# A minibinder against an X8 domain-containing protein

A loop phenylalanine is the landmark of this site on an X8 domain-containing protein from Pentapetalae. The starting design, an 80-residue helical minibinder, gathered side chains from its first two helices around that ring. All structures and binding outcomes here were computed, and none was measured.

Target sequence: MMTKSIGSMLIFLFLYLNAGGHLKFANGTATWCVAKFSASEIELNANIEYACKMLGDCKIIEAGGSCFYPNTPLNHASVVMNQYYAKNGRNDWDCYFSGSALIVITDPSYGNCKYA

Starting binder sequence: MEELKKEVMERFEKVVKKINKAKKNKDFFNSAYYKIALLELEDILYEYLNKEESKDPEFLKFLKSIADKIEELKEELLSQ

Here is the predicted structure of the unmutated complex.
Amino acid sequence: MMTKSIGSMLIFLFLYLNAGGHLKFANGTATWCVAKFSASEIELNANIEYACKMLGDCKIIEAGGSCFYPNTPLNHASVVMNQYYAKNGRNDWDCYFSGSALIVITDPSYGNCKYA
Amino acid sequence: MEELKKEVMERFEKVVKKINKAKKNKDFFNSAYYKIALLELEDILYEYLNKEESKDPEFLKFLKSIADKIEELKEELLSQ
């Protein structure tokens, strides 16, 4: 059985329809900026420092914040990088972070942690 | 074409290698952590779907096989 689940067909179709000019209905699609999973911890910590400075606070990723868990640089960086991206208008350059970030079209929110 | 397939596999496997390393070393990693990893894998797929080469049926079939691998990982990491 080459395709194992309906899930893989749905995600593939979603990405296909939004890609490459195939249907060009991606114009209203919400976007988020997330950290690359492959990014180094040094990059992630630098991104946290930068984004928090520019935002003026980072309570959402501090103890008691809705995005504190999981308590990893990866999660914390991803949340605040997106917060910065959203605050600055969601322009492609707002998600550059020296190449350590991705613009995604799937909502990265989880549990009580809502990405901006 | 084969160069692009090799490129995709190298990037995909780099992420998978890091997932596997995290699985061996963790009790504090959870589904939210792996969701970020799965998003990077989906982005790799999306990037190549945006290329002109995705009009080639053979390459599109290859990319579909990548989507199958991502879904298998997602079921392993998140639904259990």

The ring, target F37, lay against binder V15, K18, I19, Y33, I36 and A37. Binder helix 2 also reached the target's 106–110 loop and, together with helix 3, met its greasy N-terminal segment. Each design was built on the best so far, the baseline, and compared with it.

## Helix 2 and the target's F37 loop

The first design, E40→S, reduced predicted binding. Binder E40 had hydrogen-bonded to the backbone of target F37 and S38 and to the S38 side chain, while resting against L102. Serine is probably too short to span that gap, and the variant could not be placed with confidence.

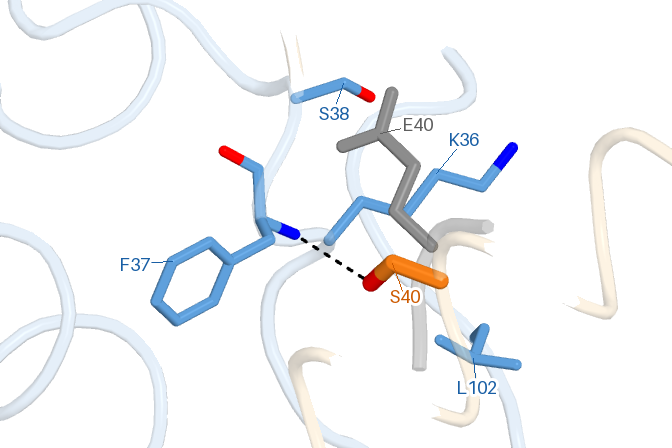
E40→S near target K36, F37, S38 and L102, with the old side chain gray, the new one orange and target residues blue. Throughout, dashed lines are the polar contacts of just the one model drawn; the discussion ignores those that don't recur across predictions.

With L39→E and E40→P, predicted affinity decreased sharply. No reliable pose emerged. Binder L39 had touched target T106 and P108, so the pair put a charge at a packing position while trading the hydrogen-bonding glutamate for a helix breaker. Either could have done the damage.

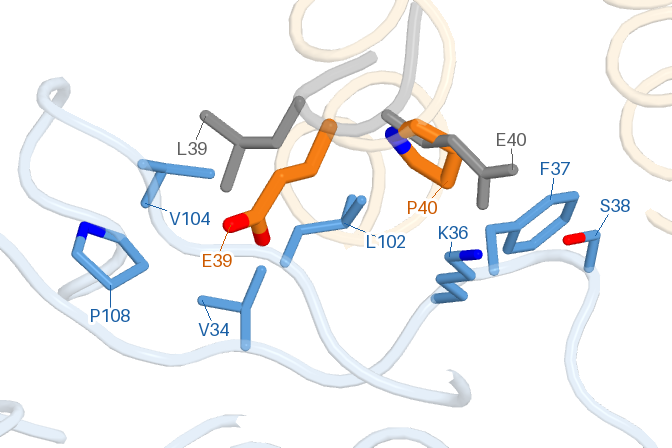
L39→E and E40→P, laid onto the earlier pose, near target V34, F37, S38, V104 and P108.

E40→A alone was predicted to be very harmful. Alanine suits a helix well, so the uncertain docking more likely reflected the missing carboxylate and its hydrogen bonds than a disturbed fold.

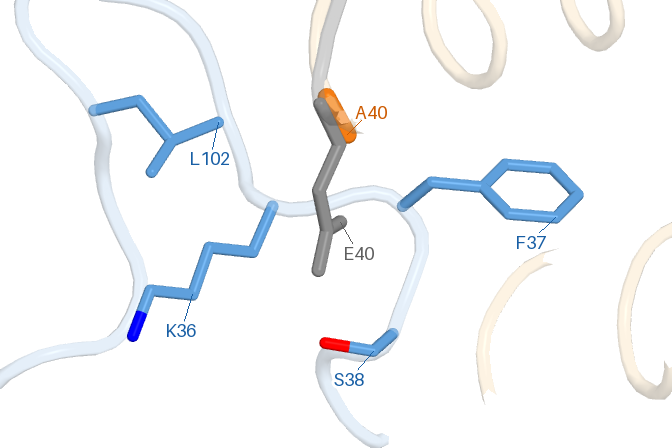
E40→A, laid onto the earlier pose, beside target K36, F37, S38 and L102.

Combining D27→E with A37→I improved predicted binding, and this design became the baseline. Binder residue 27, in a loop, had no steady target contact in either form. Isoleucine 37 met target F37 as alanine had, offering more hydrocarbon to the ring, though neither change was isolated. Binder K14 now touched target S38 and Y33 hydrogen-bonded to T72, while L39 left T106 and P108.

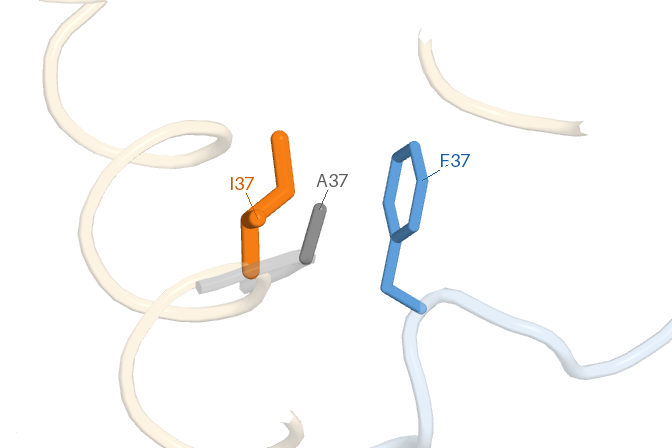
A37→I next to target F37.

## The target's N-terminal segment and the F37 loop

E42→S with L49→I left predicted binding essentially unchanged, and the baseline stayed. Binder E42 had only grazed target L15, whereas the serine touched A19. Position 49 exchanged target F12, L15 and Y16 for I11 and F12 as the pose shifted. This greasy stretch seemed to accept more than one arrangement.

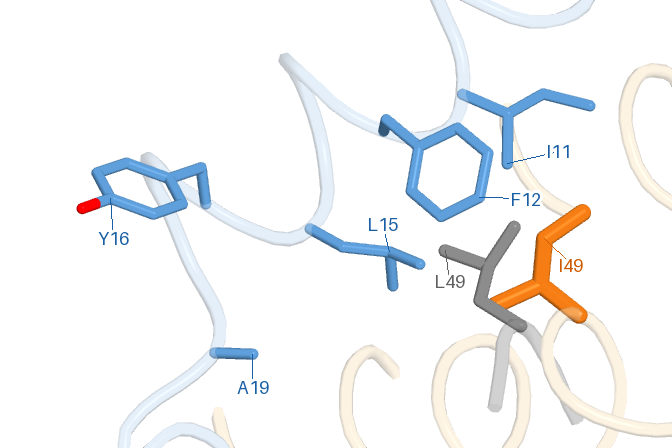
L49→I among target I11, F12, L15, Y16 and A19.

On this baseline, E40→S caused a large decrease in predicted affinity. The binder glutamate had kept its hydrogen bonds and also lay against target K36, S38 and L102. Without it the pose was again uncertain, so the changes at 27 and 37 had not made it dispensable.

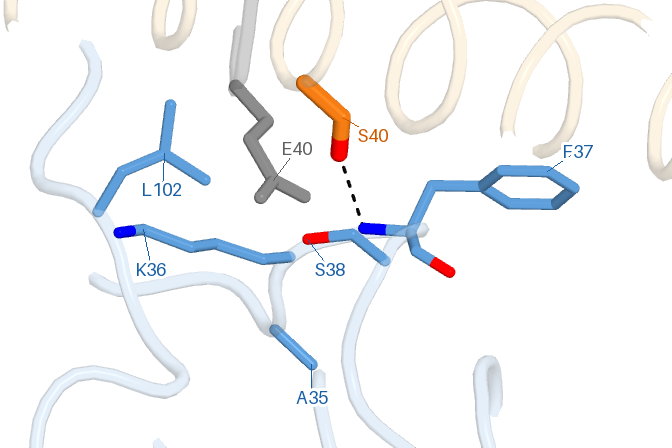
E40→S beside target A35, K36, F37, S38 and L102.

E71→W, in binder helix 3, was predicted to be harmful. The glutamate had rested on target G7 and S8; tryptophan kept both, reached S5 and I11, and hydrogen-bonded to S5. However, binder K14 and K18 stopped packing against target S38. Gains at the N-terminus may have come at the expense of the F37 loop.

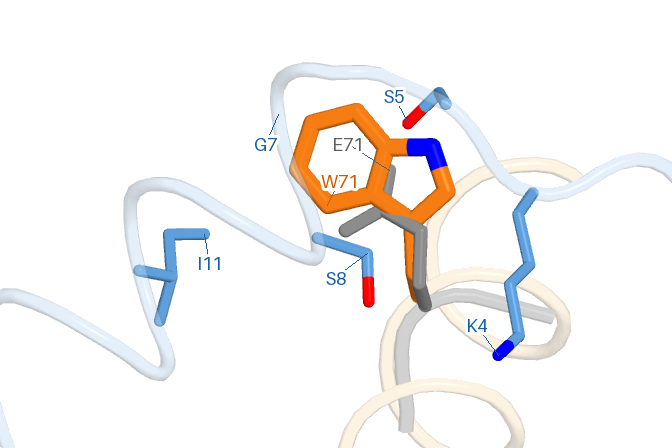
E71→W near target S5, G7, S8 and I11.

Predicted binding was greatly reduced by A32→G with E40→D. Binder A32 had leaned on target Y110, and glycine removes that methyl while loosening the helix. Aspartate keeps the charge at 40 but is one carbon shorter, perhaps too short for the loop backbone. With no trustworthy pose, the two effects could not be separated.

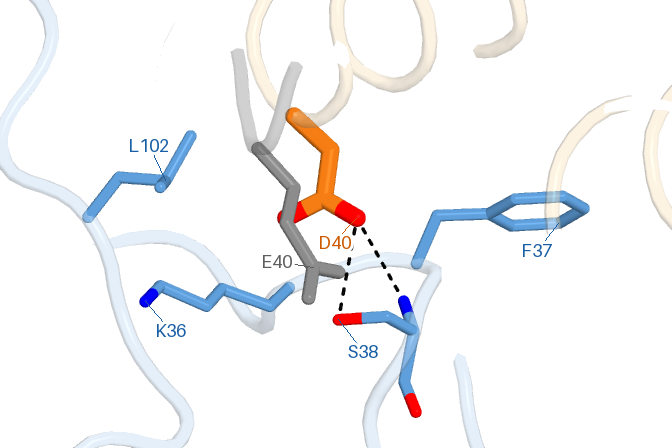
E40→D facing target K36, F37, S38 and L102.

D68→A was predicted to be harmless, though no advance on the baseline. The binder lost its hydrogen bond to target S8, and in the shifted pose its L45 and L49 left target L15. These contacts apparently contributed little.

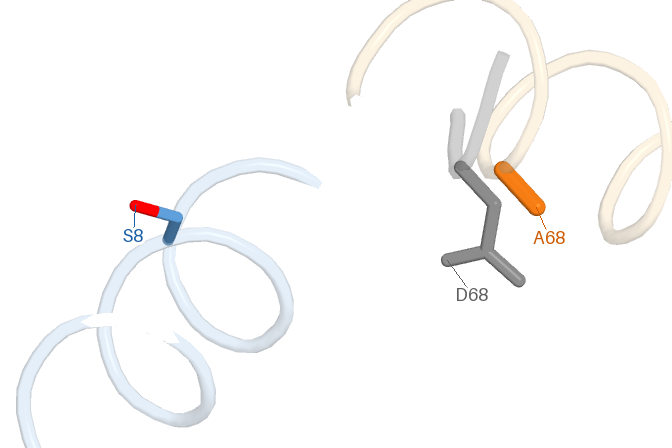
D68→A near target S8.

Predicted affinity decreased with K18→L and Y46→F. Binder K18 had hydrogen-bonded to the backbone of target F37 and A39; leucine still touched F37 and S38 but has no side-chain donor. Binder position 46 moved from target L23 to L15, N18 and A19. The lost lysine bonds are a plausible cause, though the changes came together.

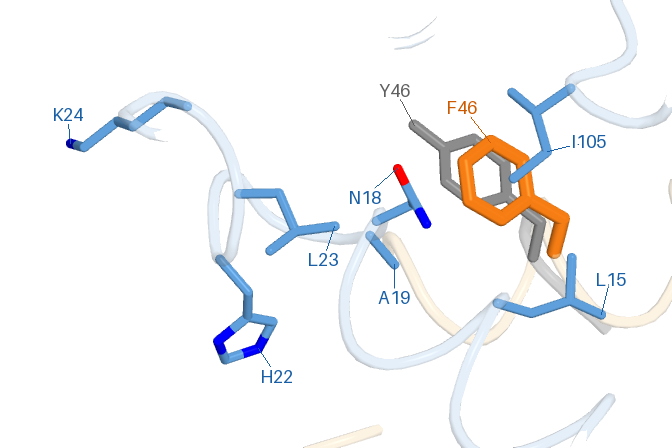
Y46→F among target L15, N18, A19 and L23.

## Around the target's aromatic ring

Y33→M improved predicted binding greatly and gave the next baseline. The binder tyrosine had spread across target F37, P70, T72 and L74, with a hydrogen bond to T72, whereas methionine touched only F37. A contact tally would not explain this. Possibly the slimmer, flexible side chain let the helix settle more comfortably against the ring.

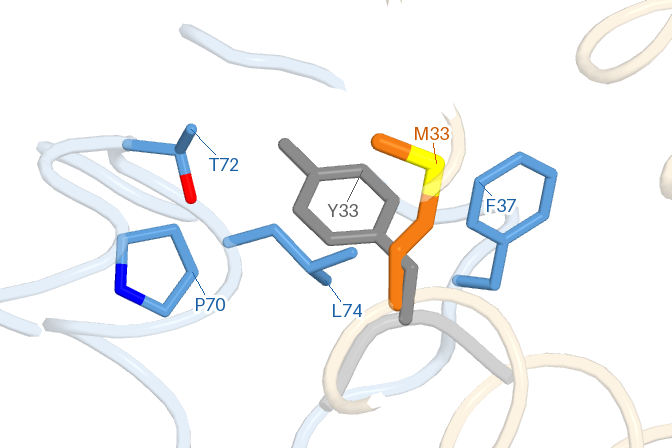
Y33→M beside target F37, P70, T72 and L74.

K18→F with L49→M was predicted to be strongly harmful. The complex lacked a dependable pose. Phenylalanine, like leucine before it, cannot make the binder lysine's bonds to the target backbone, which may be the common thread. The swap at binder 49, previously against target F12, L15 and Y16, could also have contributed.

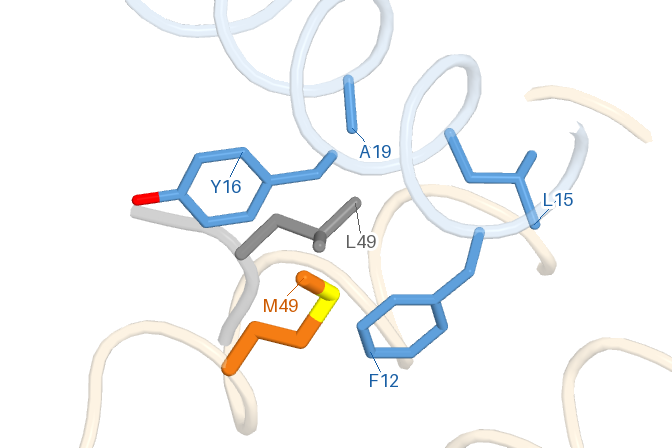
L49→M near target F12, L15, Y16 and A19.

After M9→Q and I37→A, predicted binding was about unchanged, so the baseline kept both original residues. Binder position 9 had no steady target contact either way, and alanine 37 still touched target F37. Binder E27 and S31 picked up target P70 as N30 left it, and F28 gained the ring as V15 lost it. With M33 present, isoleucine's extra bulk seemed optional.

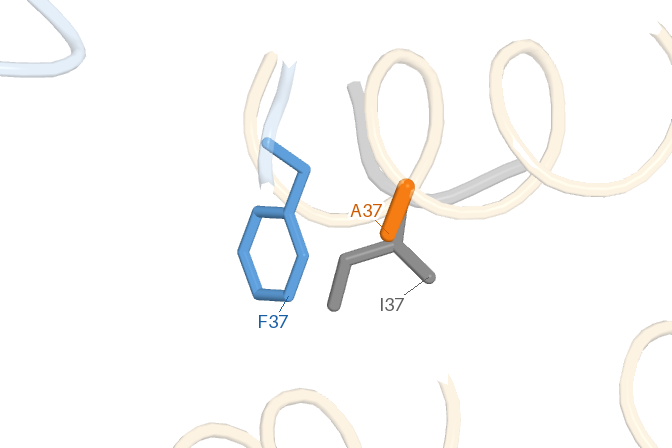
I37→A against target F37.

## Helix 3 and positions along the main face

Predicted affinity decreased steeply with D43→L and E71→Q. Binder residue 43 still met target L102, while glutamine 71 lost G7 and S8, and the binder adopted a different pose. Leucine against leucine looks attractive, but removing two acidic groups may have altered the preferred docking.

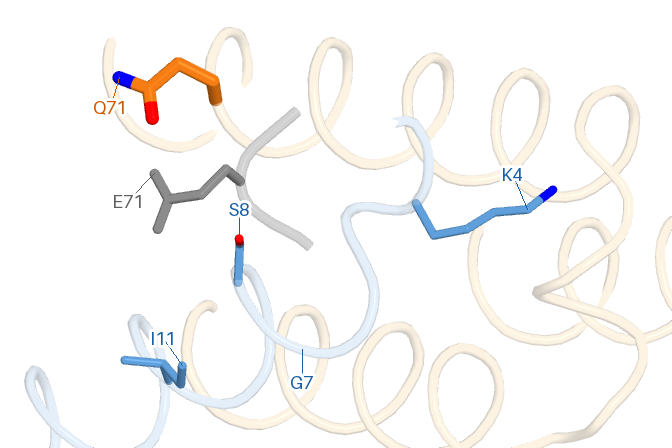
E71→Q near target K4, G7, S8 and I11.

I37→L with D68→N reduced predicted binding severely. No convincing pose was found. Since alanine had been tolerated at each binder position, losing the isoleucine's bulk or the bond to target S8 hardly explains it. Leucine's different branching may have fitted poorly against target F37, but that was not tested alone.

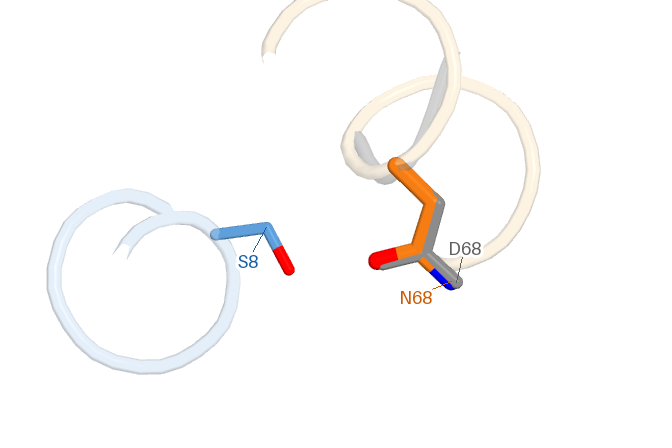
D68→N, laid onto the earlier pose, near target S8.

The pair N30→I and E71→N was also predicted to be very harmful. Binder residue 30 remained on target P70, but asparagine 71 left G7 and S8 and merely brushed N18. The pose shifted, with binder Y46 and N50 losing target A19 and L49 losing Y16. The contacts did not reveal which change mattered more.

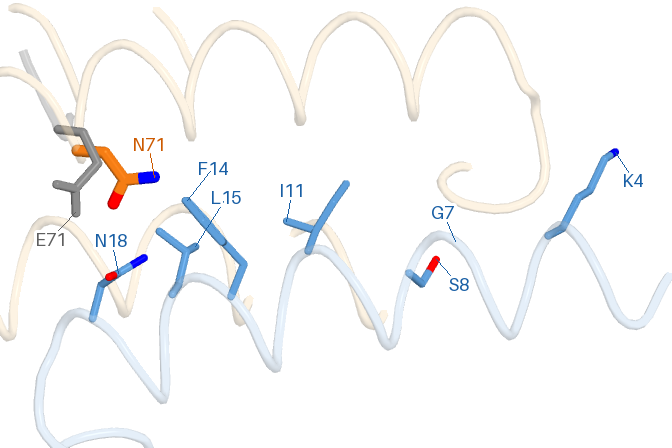
E71→N near target G7, S8, I11 and N18.

E40→K with A67→V brought a large decrease in predicted affinity and an unresolved pose. Lysine cannot accept hydrogen bonds from the loop backbone and would put a positive charge beside target K36. That fits the other results at binder 40, although valine 67, replacing an alanine against target F12, may have added to the loss.

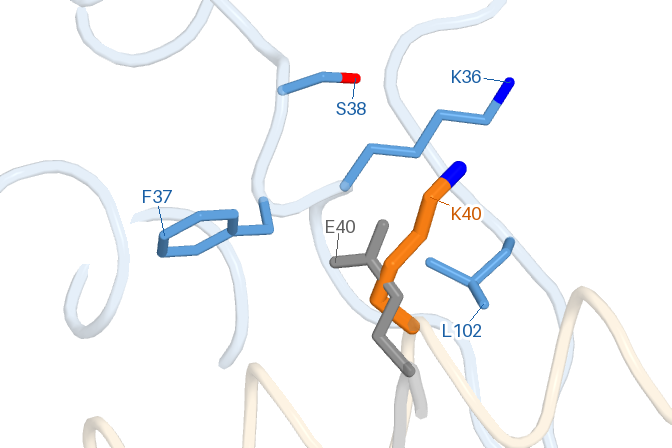
E40→K beside target K36, F37, S38 and L102.

Predicted binding was much reduced when V15→Y accompanied L60→F. Binder V15 had sat against target F37, and L60 against F12 and Y16. Both replacements were bulky aromatics that might have crowded their neighbours, but the pose was too uncertain to show this.

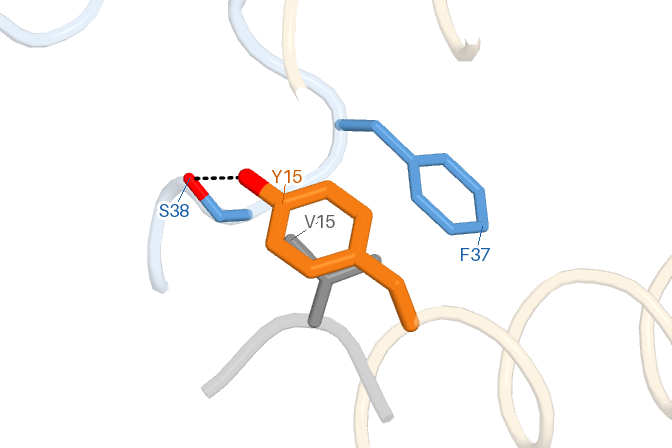
V15→Y next to target F37 and S38.

## The far end of helix 2

L45→R with N50→R was predicted to be helpful, and both changes were kept. Binder L45 had touched target L15, and N50 had touched A19; neither arginine made a steady contact. The pose shifted, and binder Y46 and L49 also let go of parts of the N-terminal segment. The gain thus came without a new arginine bond, perhaps because a more polar surface discouraged an unproductive association with that greasy stretch.

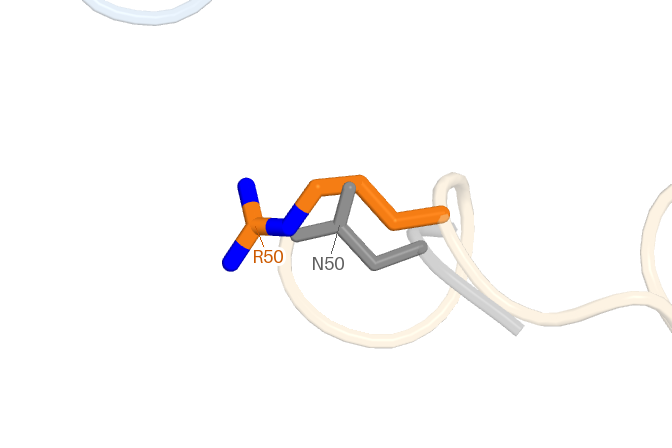
N50→R, with the old binder laid onto the new pose and no target residue close enough to be drawn.

## What the target wants

That design was the best overall, carrying D27→E, Y33→M, A37→I, L45→R and N50→R. Its predicted binding was greatly improved over the start, and its interface was modelled with confidence.

Final binder sequence: MEELKKEVMERFEKVVKKINKAKKNKEFFNSAMYKIILLELEDIRYEYLRKEESKDPEFLKFLKSIADKIEELKEELLSQ

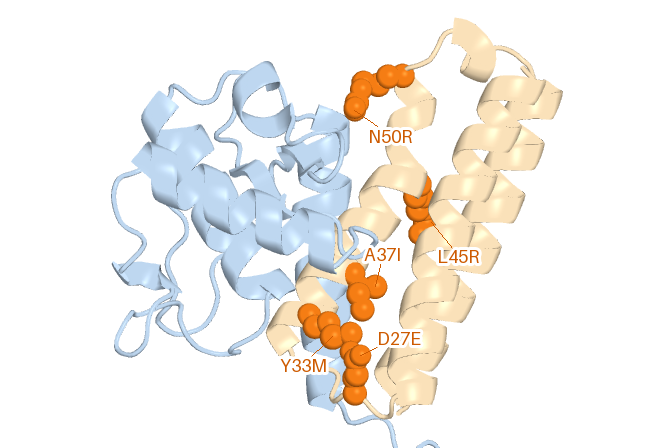
The final complex, with the target pale blue, the binder pale orange and side chains that differ from the start as orange spheres.

The predictions favor a nonpolar cradle for target F37, formed by binder V15, I19, M33, I36 and I37. Methionine was clearly preferred to tyrosine at 33, while 37 accommodated isoleucine or alanine. They also favor polar anchors on the same target loop: a full-length glutamate at binder 40, bonded to F37 and S38, and probably a lysine at 18, bonded to the backbone of F37 and A39.

Less directly tested support came from binder K35 on the backbone of target D107 and S109, N30 and A32 on P70, L39 on V34 and V104, and D43 on L102.

The predictions argue most firmly against replacing binder E40. They also caution against hydrophobic residues at 18, added aromatic bulk at 15, and replacing E71, although much of that evidence came from paired changes. Extra packing on the target's N-terminal segment brought no predicted gain, and the final design held no steady contact there.